Nanobody substitutions at the interface with a KTSC domain-containing protein

The starting design is a 114-residue nanobody that sits against a helix-and-loop surface of a KTSC domain-containing protein from the Rhizobium/Agrobacterium group. All structures and outcomes here are computed, and none has been tested experimentally. Residues are numbered sequentially along each chain, not by an antibody scheme.

Target sequence: MTEFALQLNGIWKTDLKSRVVRSVYYDEKSHLLAVELRHGKIRLYSEAPKDMVLALANHRAPGLFYELAPEGTFGKPLSRLRPKGASFLRRMKPLRGQRGILVSAAGVSG

Starting binder sequence: QVQLQESGGGLVQAGGSLRLSCAASGSISSAYFVGWYRQAPGKQREFVAISHSGGNTYAGSVKGRFTISRDNAKNTVYLQMNSLEPEDTAVYYCNVGIGGRNYWGQGTQVTVSA

The predicted pose of the binder on its target:
Amino acid sequence: MTEFALQLNGIWKTDLKSRVVRSVYYDEKSHLLAVELRHGKIRLYSEAPKDMVLALANHRAPGLFYELAPEGTFGKPLSRLRPKGASFLRRMKPLRGQRGILVSAAGVSG
Amino acid sequence: QVQLQESGGGLVQAGGSLRLSCAASGSISSAYFVGWYRQAPGKQREFVAISHSGGNTYAGSVKGRFTISRDNAKNTVYLQMNSLEPEDTAVYYCNVGIGGRNYWGQGTQVTVSA
């Protein structure tokens, strides 16, 4: 179910085992990234490299990696007030209630 | 508290190479990541390269030309920069995530002339 929704929407979602980051949402074609924090805030990024998003998702301490890494590491901050940001939020909103896929790196082989 | 000092910057012609060093005042062997960032005049600081538990990751604009490495015995992080372009002109900063904290160096200027 969740896997089909992600494929149909073109947005990759993974849930993280972290006290800081709940989930990561990534659009491979547009290089857009959303990081959903445990307290509900969502941070958006443009120009997010796929291999950096995978590094975050598969890091042994993803919460610390995300928290400590300087701004710009995961892409350029993207405002939800810009058309691209607003559109990405609209596309990912249905996925927030669905279980993400935990992958070791091979989860994107499909 | 870790102090970081960059060196190895300078003036170089396009197509040339430079190797940047970042000496840490203490051990960096347990770092969650070590990395390089740069800031050109009038621009925001941008990601260049990072070394983490899963390997090395590079900004698209430097991939294939730049290589990050480290020598834990010397507490030093390196950035080998090859095939330099004028667009690489910037102050380069070292950054280390360790001990629940994030540390920056003071920066080293790299200037690439046409």

In CDR1, binder Y32 lies against target A61, L64 and L68, and binder F33 against target F65, L68, A69 and P70. In CDR2, I50 meets target M52 and F65, H52 meets target A55, S53 meets target R60, and T57 meets target D51 and M52. CDR3 places N95 against target P70, while N102 hydrogen-bonds to the backbone of target L68.

The framework also takes part. Binder Y37 and W104 touch target P70, Y37 hydrogen-bonds to target T73, F47 rests on target M52 and T73, and K63 forms a salt bridge with target D51. Every substitution below is in the binder, and each candidate is made from, and compared with, the best design so far.

(1) The F33W variant is predicted to lose affinity. Tryptophan touches target F65, L68, A69 and P70, just as phenylalanine does, so the contacts do not explain the loss. The larger indole ring may fit this nonpolar patch less comfortably. F33 is retained.

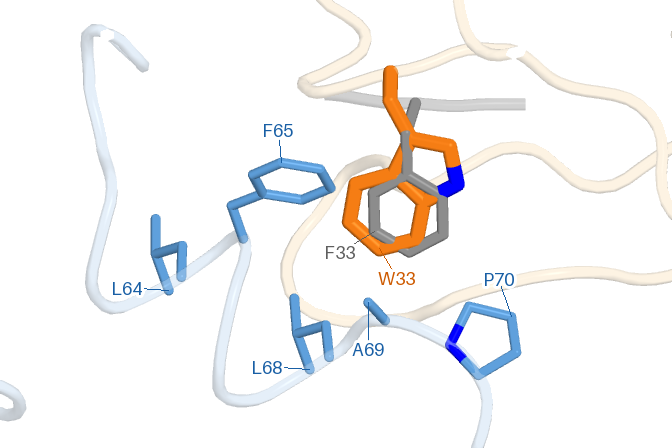
F33W beside target L64, F65, L68, A69 and P70, with the old side chain in gray, the new one in orange and target residues in blue. The close-ups each come from a single predicted structure, whose polar contacts are dashed; the discussion ignores those that don't recur across predictions.

(2) In the prediction, T57E/G100F seems to hurt binding severely. Beforehand, binder T57 lies against target D51 and M52, and G100 in CDR3 only grazes target L68. The candidate cannot be placed reliably, so its contacts are unknown. Glutamate might be repelled by target D51, or phenylalanine might restrict a loop that needs glycine's flexibility, but the pair does not separate these possibilities.

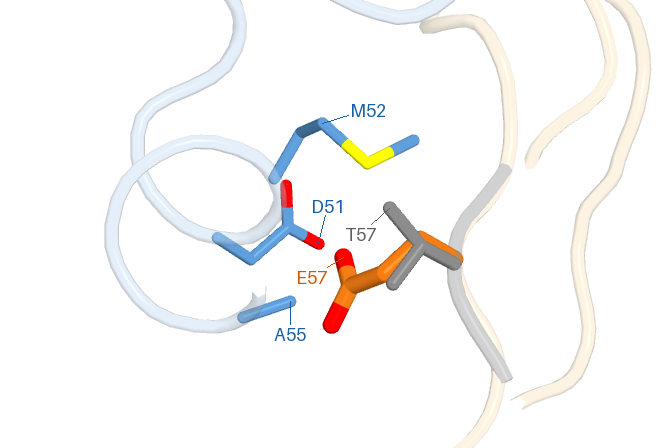
T57E near target D51, M52 and A55, with the variant laid onto the earlier design's pose.

(3) Once Y32F/F33P is introduced, the nanobody is predicted to become a much weaker binder. F32 keeps target L68 but gives up A61 and L64, while P33 keeps target F65 and L68 but gives up A69 and P70. Binder I50 also leaves target F65, and binder H52 trades its contact with target A55 for a hydrogen bond to H59. New framework contacts, from Q44 to target K76 and from F47 to target P49, apparently do not make up for the reduced CDR1 coverage.

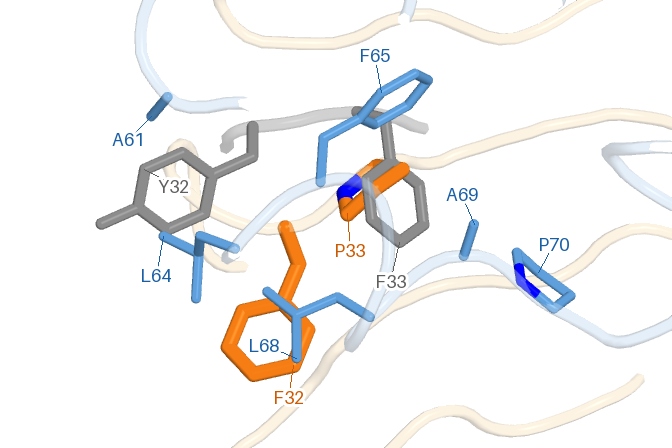
Y32F/F33P with target A61, L64, F65, L68, A69 and P70.

(4) The F33L/G100D variant is expected to bind far less tightly than the best design so far. Leucine reaches target F65 and A69 but not L68 or P70. Binder I50 again loses target F65, while F47 picks up target P49. D100, like the glycine, hardly meets target L68. Both thinner nonpolar coverage and a new charge near a leucine could contribute.

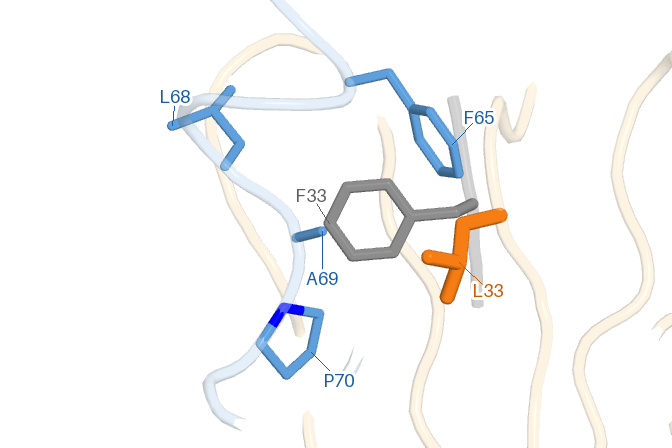
F33L with target F65, L68, A69 and P70.

(5) With F33M/I50H installed, the nanobody is modelled as a greatly inferior binder. Methionine holds target F65 and P70 but loses L68 and A69. H50 keeps the isoleucine's partners, target M52 and F65, although it brings a polar ring to these nonpolar side chains. Binder Y37 settles against target T73, and N95 loses target P70. Either substitution could be responsible, and the starting design remains the best so far.

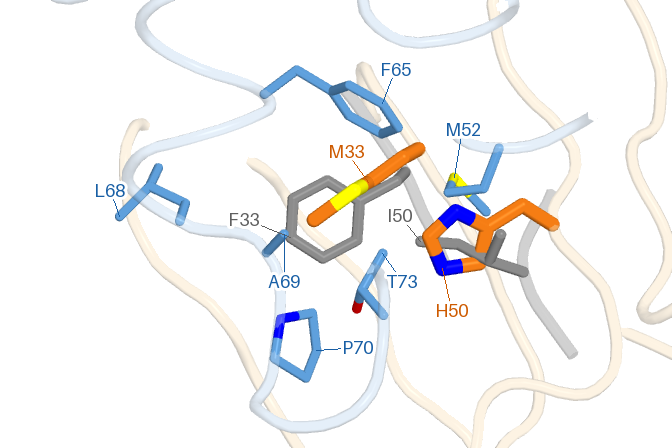
F33M/I50H with target M52, F65, L68, A69, P70 and T73.

(6) The Y32D/F33S variant loses predicted affinity. Of the tyrosine's partners, D32 retains only target L68, and S33 makes no lasting contact. The pose shifts: binder Y37, F47 and N102 gain contacts with target T73, P49 and P70, respectively, while I50 loses target F65 and H52 loses target A55. Small polar side chains probably cover this surface poorly, although the contacts do not show why the loss is smaller than with some more conservative pairs.

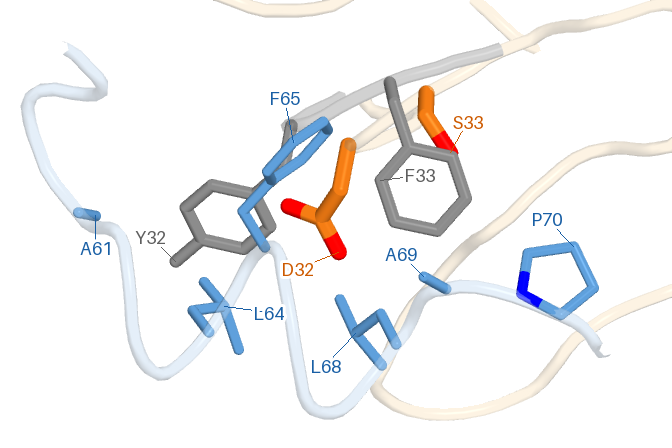
Y32D/F33S with target A61, L64, F65, L68, A69 and P70.

(7) T57M seems not to matter for predicted binding. Methionine lies against target D51 and M52, as threonine does. The longer side chain finds no new partner, which suggests that this position has room to spare but little to gain from it. T57 stays.

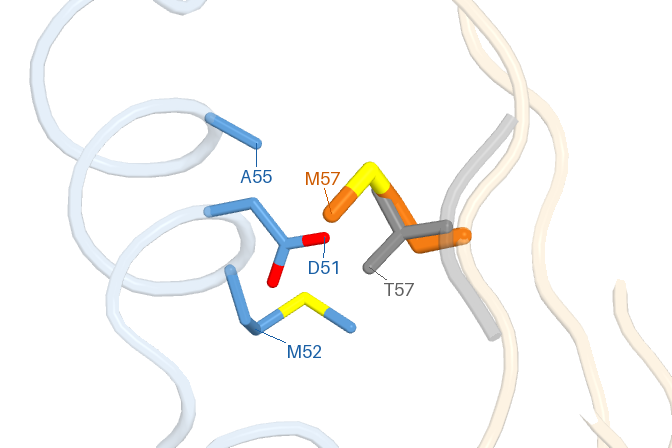
T57M beside target D51, M52 and A55.

(8) Once N95L is introduced, the nanobody becomes a far weaker binder in the model. Leucine keeps the asparagine's contact with target P70, and binder N102 comes to rest against target L68, but binder F33 loses target A69 and P70. A nonpolar residue might look like a natural partner for proline, yet here it appears to disturb the neighbouring side chains that share that surface.

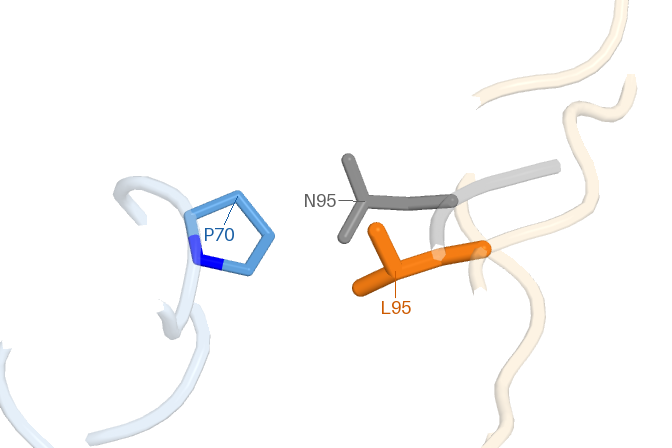
N95L beside target P70.

(9) The R101I variant is expected to bind less tightly than the best design so far. This CDR3 position only brushes target L68, whether it holds arginine or isoleucine. The contacts therefore leave the loss unexplained, and an effect on the loop's own shape is only a possibility.

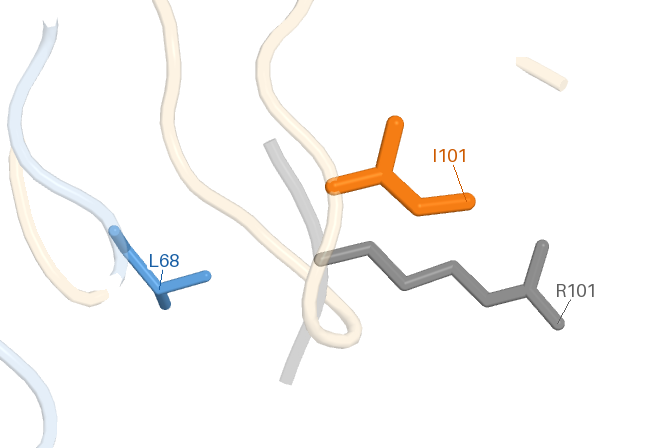
R101I near target L68.

(10) With S53D/G54S installed, the nanobody is predicted to be a superior binder. Where S53 simply touches target R60, D53 forms a salt bridge with it, hydrogen-bonds to its backbone and also meets target H59. S54 reaches target A55, whereas glycine has no stable partner. The backbones of binder S30 and A31 gain hydrogen bonds to target R60, and the salt bridge from binder K63 to target D51 is lost. Pairing an acid with the arginine is a plausible source of the gain, but neither substitution is tested alone. Both are carried forward.

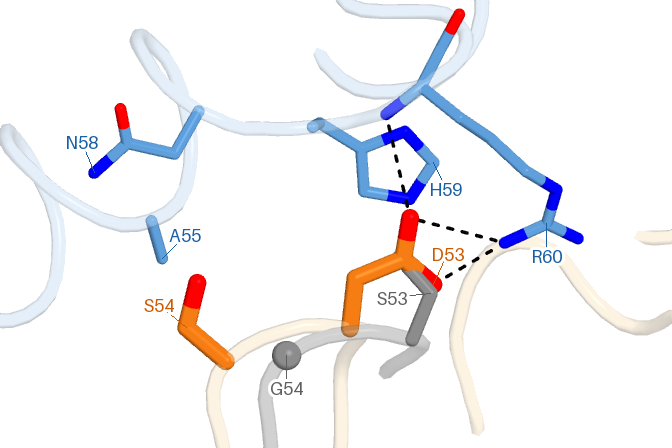
S53D/G54S with target A55, N58, H59 and R60.

(11) The S30A/Y32P variant is computed to lose a great deal of affinity. In the best design so far, Y32 touches target H59, A61, L64 and L68 and makes a backbone hydrogen bond to H59. Proline preserves that bond and the L64 contact but loses the rest. The backbone bonds from binder positions 30 and 31 to target R60 disappear, as do the contacts of binder F47 with target T73 and binder H52 with target F65. Binder K63 regains target D51, which apparently cannot offset the loosening of CDR1.

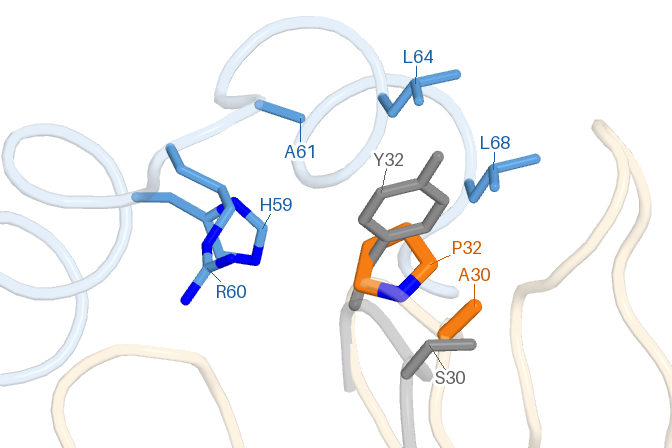
S30A/Y32P with target H59, R60, A61, L64 and L68.

(12) As modelled, Y32W/R101P seems to hurt binding badly. W32 lies against target F65 and L68, abandoning H59, A61 and L64, and P101 loses even the arginine's marginal contact with target L68. The pose shifts, binder S30 and A31 lose their bonds to target R60, and F33 loses target L68. Binder F47 and H52 pick up target P49 and H59, respectively. The bulkier ring, a stiffened CDR3 or both may displace the binder.

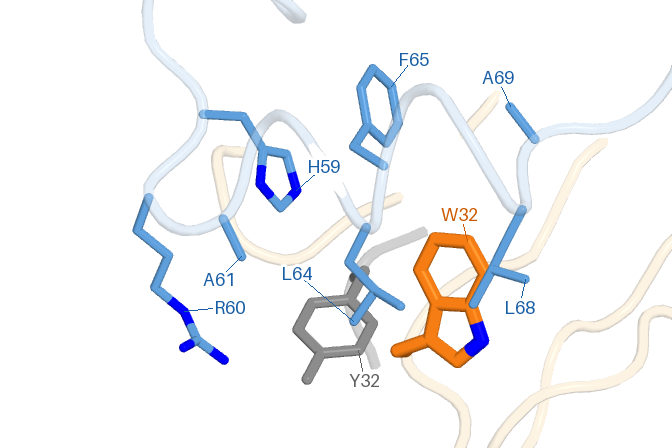
Y32W with target H59, R60, A61, L64, F65, L68 and A69.

(13) Once S54W/N95M is introduced, the nanobody is predicted to become a weaker binder. W54 exchanges the serine's contact with target A55 for one with N58, including a hydrogen bond to that residue's backbone. M95 still touches target P70, but binder F33 no longer does. This echoes N95L and casts suspicion on position 95, without clearing the tryptophan.

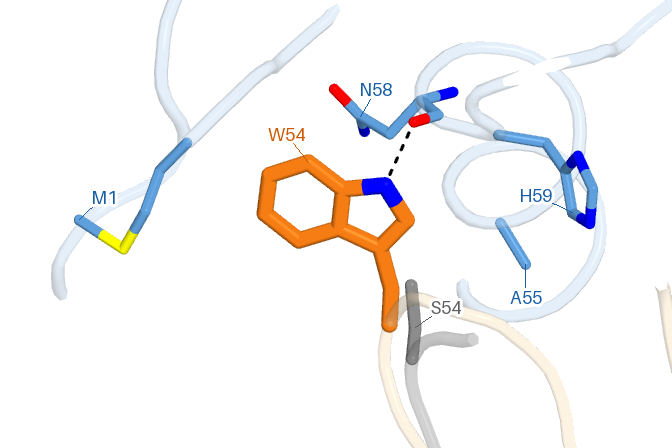
S54W with target M1, A55, N58 and H59.

(14) The H52T variant is expected to bind more tightly than the best design so far. In this CDR2 position, histidine touches target A55 and F65, whereas threonine touches target H59 and F65. Binder D53 keeps its salt bridge to target R60 but loses its other contacts with H59 and R60. The gain thus seems to reflect fit more than added contact, with a compact, branched side chain settling between the target's rings. H52T is carried forward.

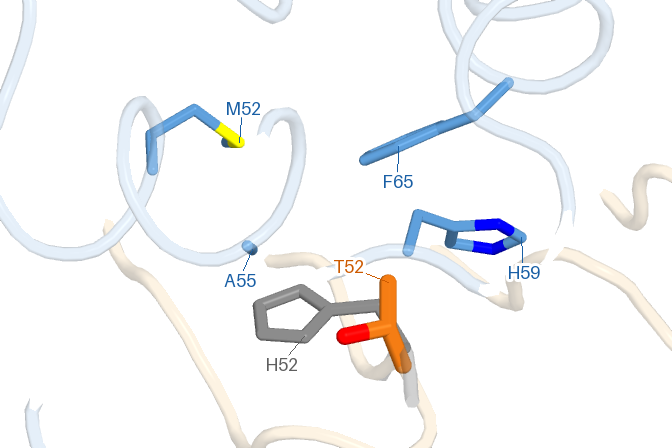
H52T with target M52, A55, H59 and F65.

(15) With T57N installed, the nanobody is predicted to be an equivalent binder. Asparagine keeps the contact with target M52 and drops the one with D51. Together with T57M, this suggests that the position tolerates varied uncharged side chains and that touching target D51 adds little. T57 is kept.

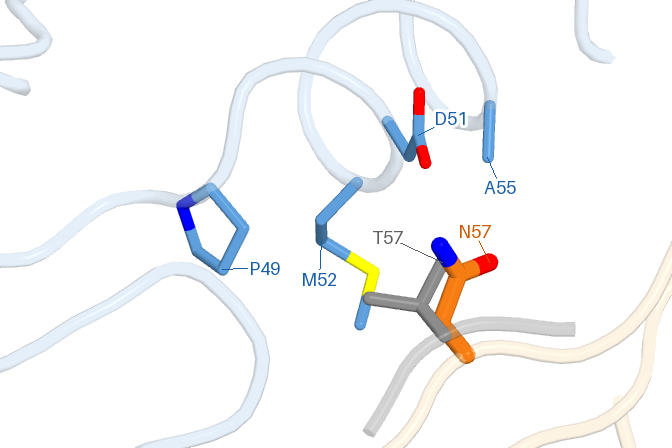
T57N with target P49, D51, M52 and A55.

(16) The Y32L/N95F variant loses affinity in the prediction. Y32 now lies against target H59, R60, A61 and L64. Leucine keeps H59 and L64, along with the backbone hydrogen bond to H59, but misses R60 and A61. F95 touches target P70 as asparagine does. The loss could come from reduced coverage at position 32 or from extra bulk at position 95.

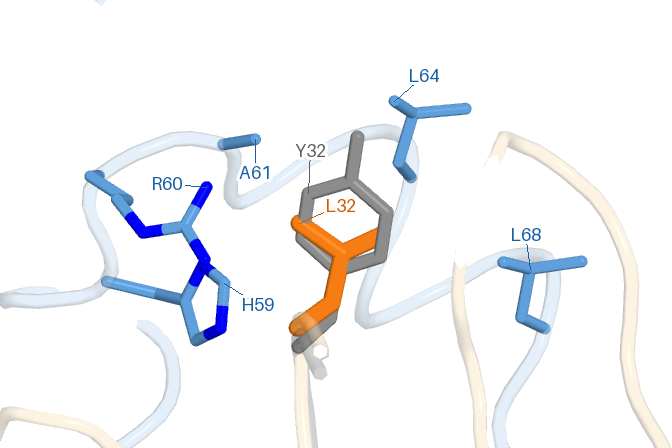
Y32L with target H59, R60, A61, L64 and L68.

(17) T52N seems to hurt predicted binding. Asparagine still meets target H59 but loses F65, which threonine and histidine both reach. Its polar amide is probably a poorer partner for the phenyl ring than threonine's methyl group. T52 stays.

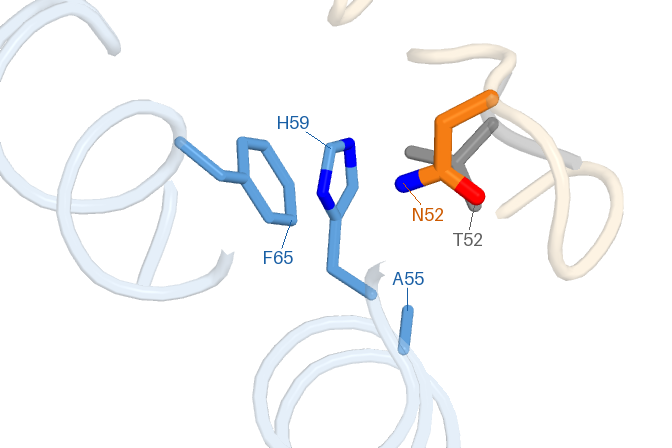
T52N with target A55, H59 and F65.

(18) Once S30Y/Y32L is introduced, the nanobody is predicted to become neither a tighter nor a weaker binder. Y30 keeps the hydrogen bond to target R60, which uses the binder's backbone and so need not depend on serine. L32 again keeps target H59 and L64 and its backbone bond, while losing R60 and A61. Leucine is therefore tolerated in this combination, which points toward N95F as the liability in candidate 16, although Y30 could be compensating here. The pair is not adopted.

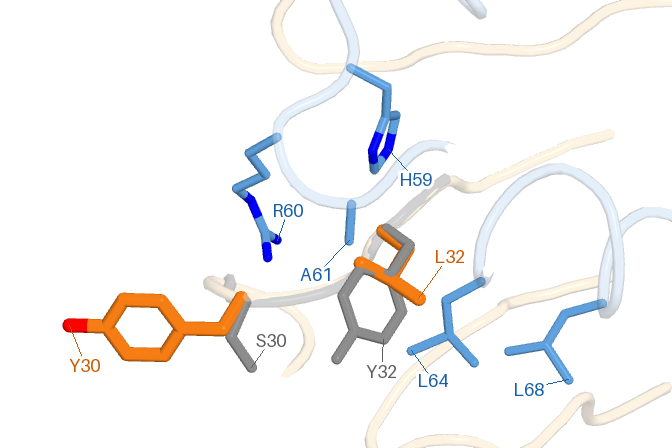
S30Y/Y32L with target H59, R60, A61, L64 and L68.

The best design overall is candidate 14, which carries H52T/S53D/G54S, all in CDR2. It is predicted to bind far better than the starting design, and its interface is modelled with confidence.

Final binder sequence: QVQLQESGGGLVQAGGSLRLSCAASGSISSAYFVGWYRQAPGKQREFVAISTDSGNTYAGSVKGRFTISRDNAKNTVYLQMNSLEPEDTAVYYCNVGIGGRNYWGQGTQVTVSA

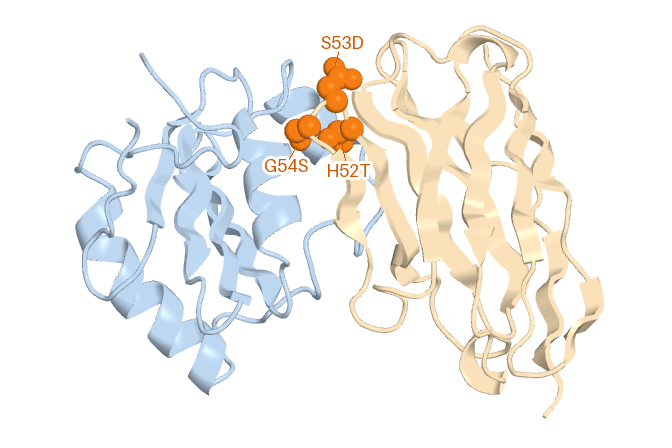
The whole final complex, with the target in pale blue, the binder in pale orange and the side chains that differ from the start as orange spheres.

The predictions favor a binder that covers the target's largely nonpolar surface at M52, F65, L68, A69 and P70. Phenylalanine at binder position 33 is central, since every candidate that replaces it fares worse, although only tryptophan is tested alone. Binder I50, F47, Y37 and W104 surround it, and N102 bonds to the backbone of target L68. The framework residues are not varied, so their roles rest on contacts alone.

At target H59 and R60, the predictions favor a compact threonine at binder position 52 that also reaches target F65, and an aspartate at 53 for the salt bridge, introduced together with serine at 54. They also favor a CDR1 that keeps its backbone hydrogen bonds to both target residues. Tyrosine suits position 32, with leucine tolerated alongside Y30, and position 57 accepts threonine, methionine or asparagine.

The predictions disfavor larger nonpolar replacements for binder N95, asparagine at 52 and isoleucine in place of R101. Proline in CDR1, replacement of G100 and glutamate at 57 also warrant caution, though each appears only alongside another substitution.